User: How does a small helical binder grip a site made largely of loop, where greasy side chains and exposed backbone lie among charged residues? The target is a Ras family protein from Diploscapter pachys, possibly just one domain of it.

Target sequence: MVATLPAIRCLILGDDQIDLTMMLQKYAKMSGLEYDNKNNELATAFRGEKCVFIAGNQENRTRQDVHVQMMCISVASQFDANLQNIKASLCSEVPFVVVGMEIEKRTEKFDELMPMPENEAKKRAHLQGANTYVECSERTGEGIEDAFEEAFTIGRQFAIEHIRRRREAEKMTTIDKNCSDAKQDGINACITQ

Starting binder: MTKAEILRKIFIKALKKIAEKLEANDDLTKKEKKEILLEAATAKGEYYYKVRDEEKEEERRKQ

Predicted starting complex, target first:
């Protein structure tokens, strides 16, 4: 396979941008990294392979240069509606991971909330076509490292397959061009041969 | 057995398991109390959302 991959680019989306910033800052602190507040990005590496996590906003959420999308959705309220709303804004050709956020709230205010349980959230994410479902707390840091690594893993797989498809398409285009040129030039040549 | 009856039995079974844990130990740690609370919240949510989804599916089948 390709010995060198481009840096894997992950777009992070959610209904609450404050939660995304807290999530990225929490991960950066846990990993000894610095979050780029100017560009809303966090650069890191997994086993030597470069990855950039990009906080989504209204200007960049339709980007086509990403390898994976993270849909960050609170499990604490309106999970189904938020899942549908964010799903509608995703790039259809880019894989996505659903990240259940605010998992600590399942035990907080037991009488006031009806949080989506993990198995039900996972089922709904898969029904919407997510490559996987992970969950975490941006407040406590629980599950954040696993969520980021899973997104990297999915993006890496997509990047590898995209390169493979492009190489195959280039071979077919070269074949079609040569055949088309020979066919144009050689309609009479085929008859004389 | 109807799907509603099945869901009720699953919920009752989860509640009985939680009750057994509470009866088995009078001196629960903070961590153990939180784990039991999470188990209860999970059982409640699974019953609620699965019943809601089944009711929606039944309405679609009748149309």
């Amino acid at each position: 396979m390709v010995a060198t991959l481009p840096a894997i680019r992950c777009l992070i989306l959610g209904d609450d941008q404050i939660d995304l910033t807290m999530m990225l800052q929490k991960y950066a602190k846990m990993s000894g990294l610095e979050y780029d507040n100017k560009n809303n990005e966090l650069a890191t590496a997994f086993r030597g392979e470069k990855c950039v996590f990009i906080a989504g906003n209204q200007e960049n959420r339709t980007r086509q240069d990403v390898h994976v999308q993270m849909m960050c959705i609170s499990v604490a309220s309106q999970f189904d509606a938020n899942l549908q709303n964010i799903k509608a804004s995703l790039c259809s050709e880019v894989p996505f991971v659903v990240v259940g956020m605010e998992i600590e709230k399942r035990t907080e205010k037991f009488d006031e909330l009806m949080p989506m349980p993990e198995n039900e959230a996972k089922k709904r994410a898969h029904l919407q076509g997510a490559n996987t479902y992970v969950e975490c707390s941006e407040r406590t840091g629980e599950g954040i490292e696993d969520a980021f690594e899973e997104a990297f893993t999915i993006g890496r797989q997509f990047a590898i397959e995209h390169i493979r498809r492009r190489r195959e398409a280039e071979k077919m285009t070269t074949i079609d061009k040569n055949c088309s040129d020979a066919k144009q030039d050689g309609i009479n040549a085929c008859i004389t041969q | 057995m109807t799907k509603a009856e099945i869901l009720r039995k699953i919920f009752i079974k989860a509640l009985k398991k939680i009750a057994e844990k509470l009866e088995a130990n009078d001196d629960l740690t903070k961590k153990e109390k939180k784990e039991i609370l999470l188990e209860a919240a999970t059982a409640k949510g699974e019953y609620y959302y699965k019943v809601r989804d089944e009711e929606k599916e039944e309405e679609r089948r009748k149309q």

Reply: It has to cover nonpolar surface while leaving nearby polar groups with partners or access to water. All structures and outcomes here are computed, and none has been tested by experiment.

The target's loop runs from Phe110 to Pro117, with Asp80, Arg106, Thr107, Glu120 and Arg124 on nearby helices. The starting minibinder meets this site with its second helix. It has 63 residues, so any higher residue number belongs to the target.

User: The first design is Ala14Glu, on the binder's first helix, where alanine makes no lasting contact with the target. What happens?

Reply: Predicted binding is essentially unchanged. The glutamate also stays clear of the target, which probably explains the indifference. The starting design remains the running best.

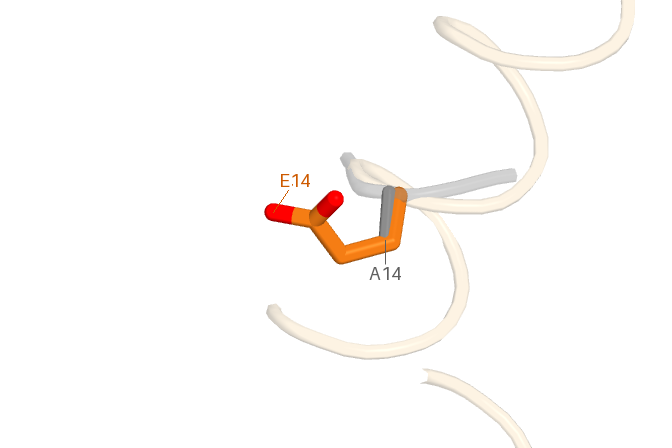
Ala14Glu has no target residue near enough to draw; close-ups show the old side chain in gray, the new one in orange and target residues in blue. Dashes in these pictures mark polar contacts in a single prediction; the text counts only contacts that most of the models share.

User: What about Lys44Ala, on the second helix? The lysine lies against the target's Phe110 and Met114 and hydrogen-bonds to the Phe110 backbone.

Reply: Predicted affinity increases, and this becomes the running best. Ala44 makes no steady contact itself, but the first helix now engages: Arg8 hydrogen-bonds to the target's Glu112 backbone, Phe11 meets Met114, and Ile12 meets Phe110. Meanwhile, the binder's Ala40 and Ala41 leave Phe110, and Lys50 stops resting against Glu120. Removing the long, charged side chain may let the loop settle against both helices.

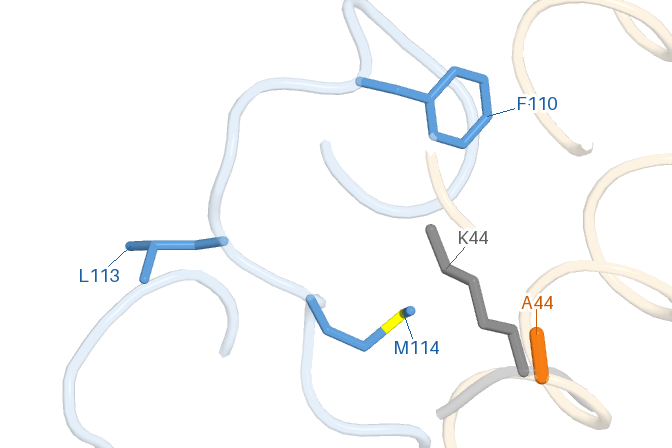
Lys44Ala is shown with the target's Phe110, Leu113 and Met114.

User: Next is Ile12Leu/Leu37Ile/Glu55Val. Ile12 touches the target's Phe110 and Met114, second-helix Leu37 touches Thr107 and Phe110, and Glu55, farther along, has no steady partner.

Reply: This design ranks higher, so all three edits join Lys44Ala in the running best. Leu12 keeps the old contacts and adds Glu112 and Leu113, Ile37 retains its partners, and Val55 stays off the target. The binder's Ala41 returns to Phe110, and Lys16 trades a hydrogen bond to the Phe110 backbone for a salt bridge with Asp111. Leucine's shape may fit the loop better, but no edit can be credited individually.

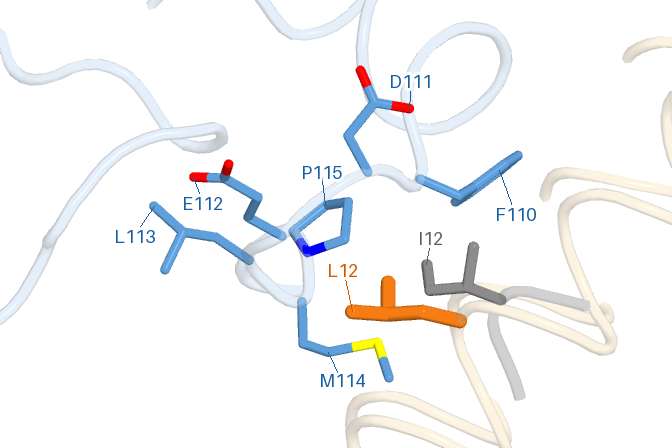
Ile12Leu is shown beside target residues Phe110 through Pro115.

User: And Leu12Gly, at the leucine that spans the target's Phe110, Glu112, Leu113 and Met114?

Reply: Predicted binding is reduced. Glycine only grazes Phe110, and Ala41 loses that ring, although Arg8 picks up Met114. The likely cost is lost nonpolar coverage, perhaps compounded by glycine's tendency to loosen helices. Leu12 stays.

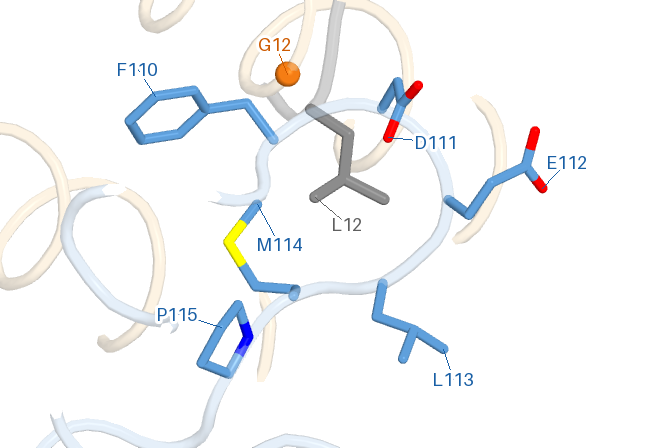
Leu12Gly is shown with the target's loop from Phe110 to Pro115.

User: How does Lys16Arg fare? This first-helix lysine forms the salt bridge with the target's Asp111.

Reply: It ranks lower than the running best. Arginine keeps the bridge and also lies against Asp111, while the binder's Ala19 gains Phe110 and Lys34 gains Thr107. However, Leu12 exchanges Phe110 and Leu113 for Asp111, and Arg8 loses its backbone hydrogen bond. The bulkier group seems to preserve the charge pairing at the expense of neighboring fit.

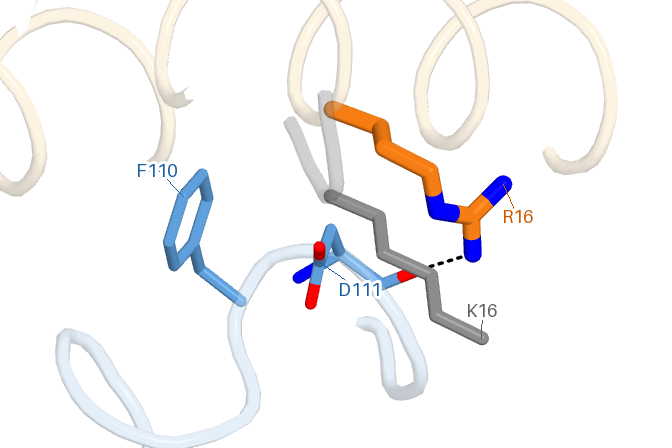
Lys16Arg is shown with the target's Phe110 and Asp111.

User: Asp53Lys reverses a charge on the second helix. The aspartate pairs with the target's Arg124 but also sits near the like-charged Glu120. Which way does it go?

Reply: Predicted affinity decreases sharply. Lys53 finds no stable partner, and the bridge between Lys16 and Asp111 disappears too. Attraction to Arg124 probably outweighs any repulsion from Glu120, so Asp53 is retained.

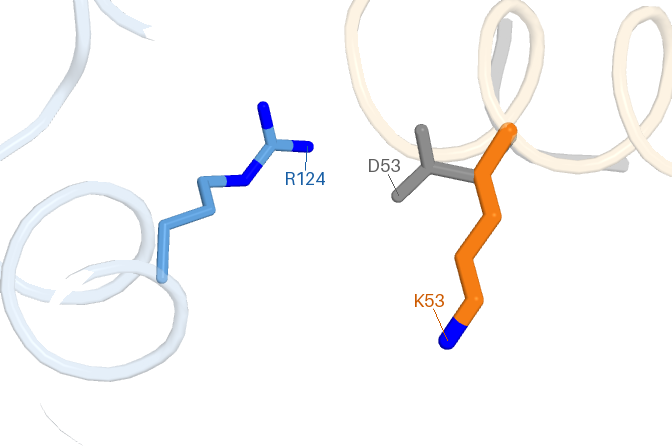
Asp53Lys is shown with the target's Arg124.

User: Consider Phe11Arg/Leu38Ala/Glu46Tyr. Phe11 rests on the target's Met114; on the second helix, Leu38 meets Arg106 and Thr107, and Glu46 meets Pro117.

Reply: The combination ranks far lower and is dropped. The binder cannot be placed reliably, so its new contacts are unknown. Putting charge beside methionine, shortening the leucine or crowding the proline could each contribute.

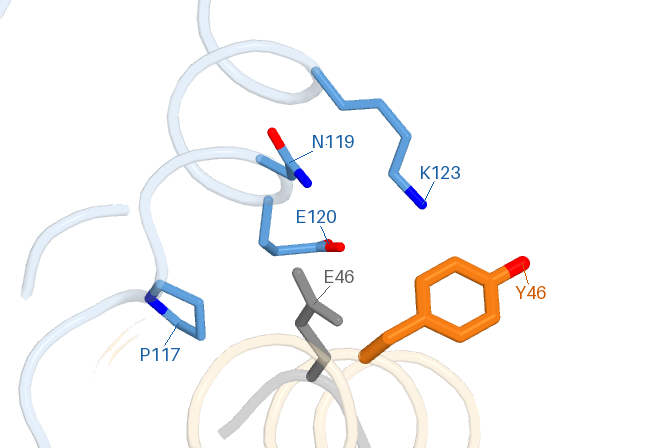
Glu46Tyr is shown with the target's Pro117, Asn119, Glu120 and Lys123.

User: What does Tyr49Arg do? This second-helix tyrosine contacts the target's Met114, Met116 and Pro117 and hydrogen-bonds to the Met114 backbone.

Reply: It is predicted to impair binding severely, leaving no trustworthy bound arrangement. Tyrosine offers a broad ring for nonpolar neighbors and a hydroxyl for hydrogen bonding. Arginine presumably cannot fill both roles, and it brings positive charge near the target's Arg124. Tyr49 stays.

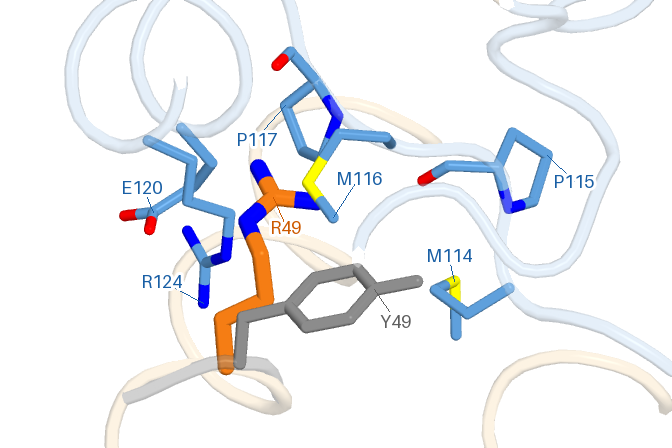
Tyr49Arg, overlaid on the earlier design's pose, is shown with target residues Met114 through Pro117, Glu120 and Arg124.

User: Now take Lys16His/Ile37Tyr/Gly45Gln. Lys16 pairs with the target's Asp111, Ile37 touches Thr107 and Phe110, and second-helix Gly45 just brushes Met114 and Pro117.

Reply: Predicted binding is greatly reduced, and the docking is too uncertain to read. Histidine is mostly neutral and a poor salt-bridge partner, while the other edits add bulk close to the target. Any of these might be responsible, and none is kept.

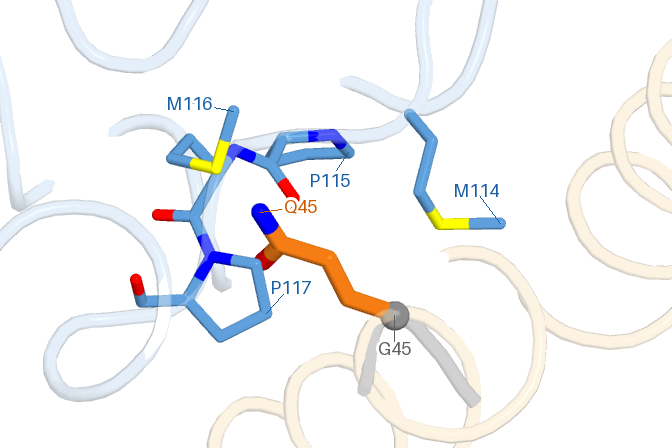
Gly45Gln, superimposed on the earlier design's pose, is shown with target residues Met114 through Pro117.

User: What about Arg8Leu, at the first-helix arginine that hydrogen-bonds to the target's Glu112 backbone?

Reply: The ranking hardly moves. Leucine gives up the hydrogen bond and leans on Met114 instead. Either the contacts compensate or this position contributes little. The running best keeps Arg8.

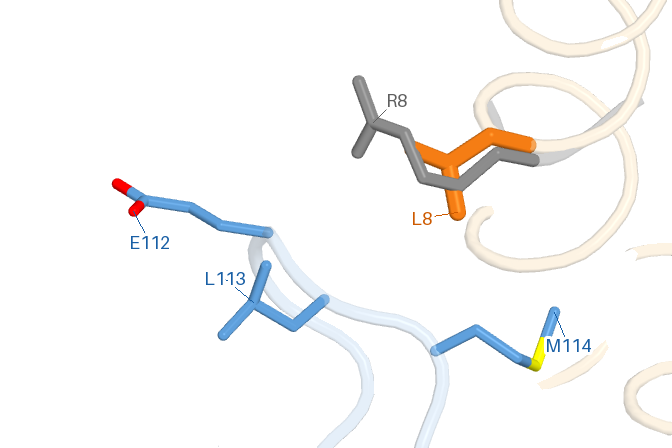
Arg8Leu is shown with the target's Glu112, Leu113 and Met114.

User: And Arg8Tyr/Phe11Leu/Ala41Gln? Arg8 has that Glu112 backbone bond, Phe11 contacts the target's Met114, and Ala41 contacts Phe110.

Reply: Predicted affinity decreases steeply, so the running best stands. Tyr8 touches Leu113 and Met114 and bonds to the Met114 backbone, while Leu11 scarcely reaches Met114. Gln41 meets Arg106 and Phe110 and bonds to the Pro115 backbone. The binder's Ala19 gains Phe110, and Tyr49 gains Arg124 but loses both its packing and its hydrogen bond with Met114. That disruption may outweigh the new bonds, though it cannot be traced to one edit.

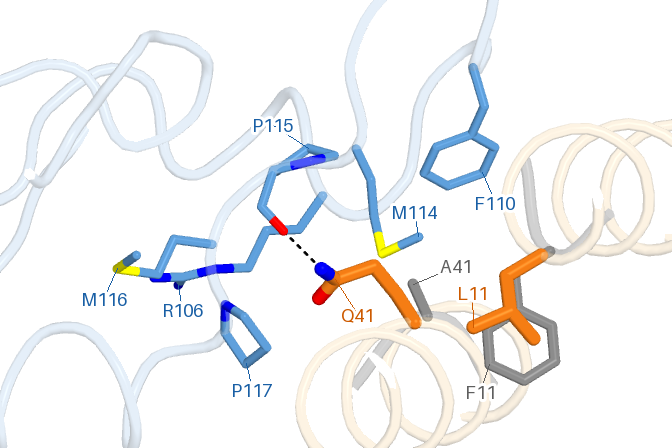
Ala41Gln and Phe11Leu are shown with the target's Arg106, Phe110 and Met114 through Pro117.

User: Leu12His/Lys16Ala/Ala19Lys lies entirely on the first helix. Leu12 covers the target's Phe110 and Glu112 through Met114, Lys16 pairs with Asp111, and Ala19 skims Phe110. What is predicted?

Reply: This design ranks lower and is set aside. Lys19 takes over the Asp111 bridge and lies against Phe110, while Ala16 hardly reaches Asp111. His12 touches Asp111 and Leu113 and bonds to the Leu113 backbone, but leaves Phe110 and Met114. Arg8 swaps its hydrogen bond for contact with Met114. Losing leucine's coverage is a plausible cause, consistent with Leu12Gly, but is not isolated here.

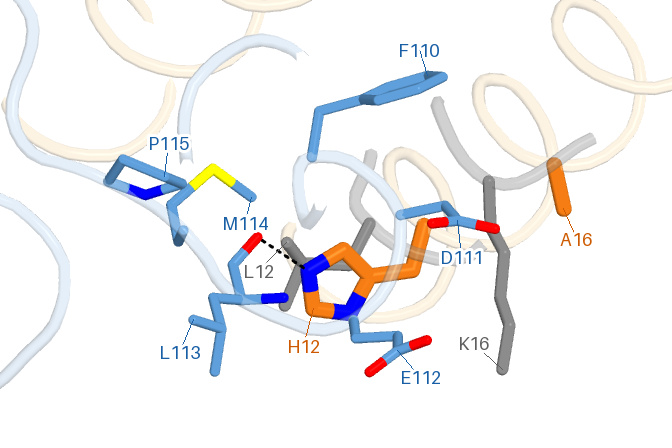
Leu12His and Lys16Ala are shown with target residues Phe110 through Pro115.

User: How about Arg8Lys/Leu15Val/Ala41Gly? Arg8 bonds to the target's Glu112 backbone, first-helix Leu15 touches Phe110 and Met114, and Ala41 touches Phe110.

Reply: Together they are predicted to impair binding, and they are not carried forward. Lys8 preserves the hydrogen bond and adds Met114, but Val15 reaches only Phe110, and Gly41 has no lasting contact. Thinner packing around Phe110 and Met114 is the likeliest explanation, with each edit's share unknown.

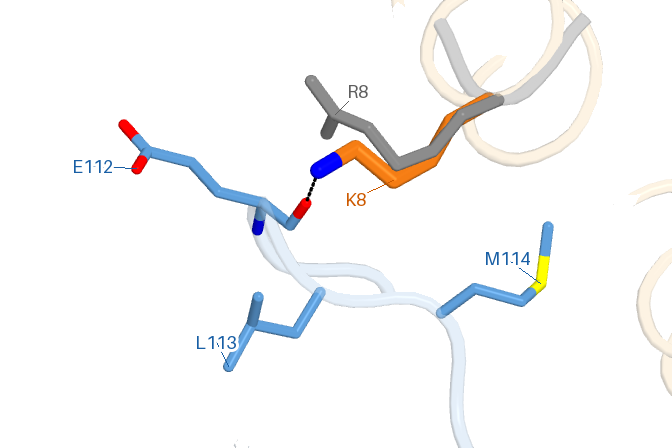
Arg8Lys is shown beside the target's Glu112, Leu113 and Met114.

User: What if Arg8Glu reverses the charge of the residue bonded to the Glu112 backbone?

Reply: Predicted binding is about the same, and the running best is unchanged. Glu8 lies against the target's Met114 and hydrogen-bonds to its backbone instead. With arginine, leucine and glutamate ranking alike, this position appears to need no particular charge.

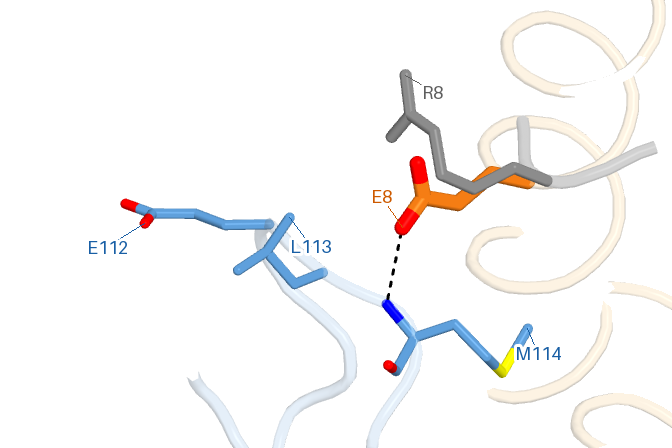
Arg8Glu is shown with target residues Glu112 through Met114.

User: What happens with Arg52Leu? This second-helix arginine forms a salt bridge with the target's Asp80 while sitting near the positive Arg124.

Reply: The design ranks far lower, with no dependable placement on the target. Leucine cannot pair with Asp80, and that bridge probably matters more than relieving repulsion from Arg124. Arg52 stays.

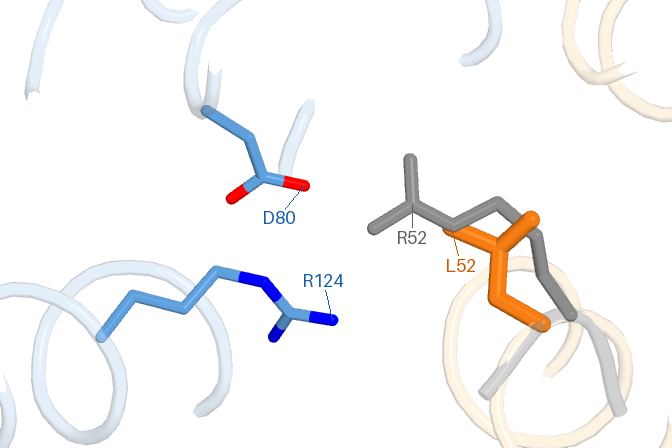
Arg52Leu, laid over the earlier design's pose, is shown with the target's Asp80 and Arg124.

User: And Tyr48Leu, where the second-helix tyrosine rests against the target's Met114?

Reply: Predicted affinity decreases dramatically, and the complex is too uncertain to describe. Methionine sulfur interacts favorably with aromatic rings, which leucine lacks. Still, that contact alone hardly explains so large a loss, and the tyrosine may also support the binder's fold. The edit is not kept.

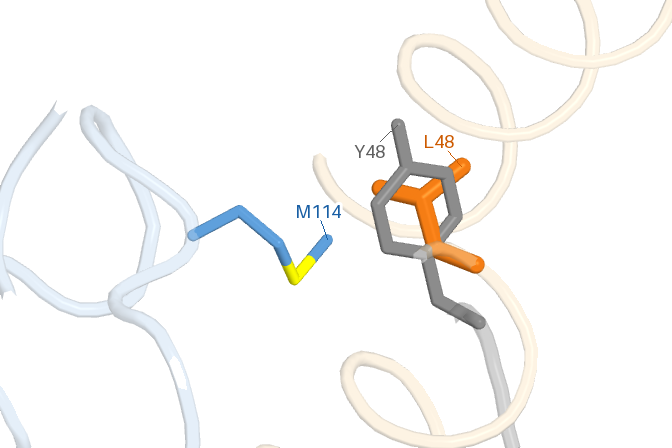
Tyr48Leu is shown with the target's Met114.

User: Which design is best overall?

Reply: The one carrying Ile12Leu/Leu37Ile/Lys44Ala/Glu55Val. It ranks far higher than the start, and its interface is predicted with confidence.

Final binder: MTKAEILRKIFLKALKKIAEKLEANDDLTKKEKKEIILEAATAAGEYYYKVRDEVKEEERRKQ

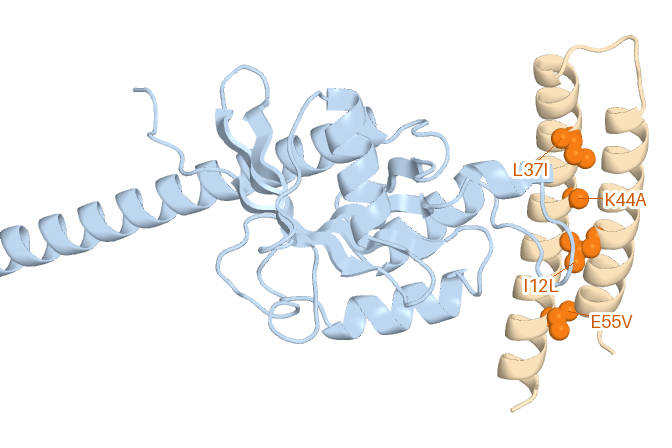
The whole final complex shows the target in pale blue and the binder in pale orange, with side chains that differ from the start as orange spheres.

User: So what does this target want from a binder?

Reply: The predictions favor nonpolar coverage of the target's Phe110 and Met114 from both helices. On the binder, that means leucine at 12, tyrosines at 48 and 49, and a small residue such as alanine at 44. Phe11, Leu15, Ile37, Leu38, Ala41 and Glu46 complete the modelled packing, with little room apparent at Gly45, though these positions are changed only in combinations.

Around that patch, the predictions favor complementary charges: binder Arg52 with target Asp80, Asp53 with Arg124, and lysine rather than arginine at 16 with Asp111. Positions 8 and 14 tolerate the single edits tried. The predictions argue against stripping the side chain at 12, replacing either tyrosine with the residues tried, removing or reversing the charges at 52 and 53, and accepting new hydrogen bonds at the cost of close packing on the loop.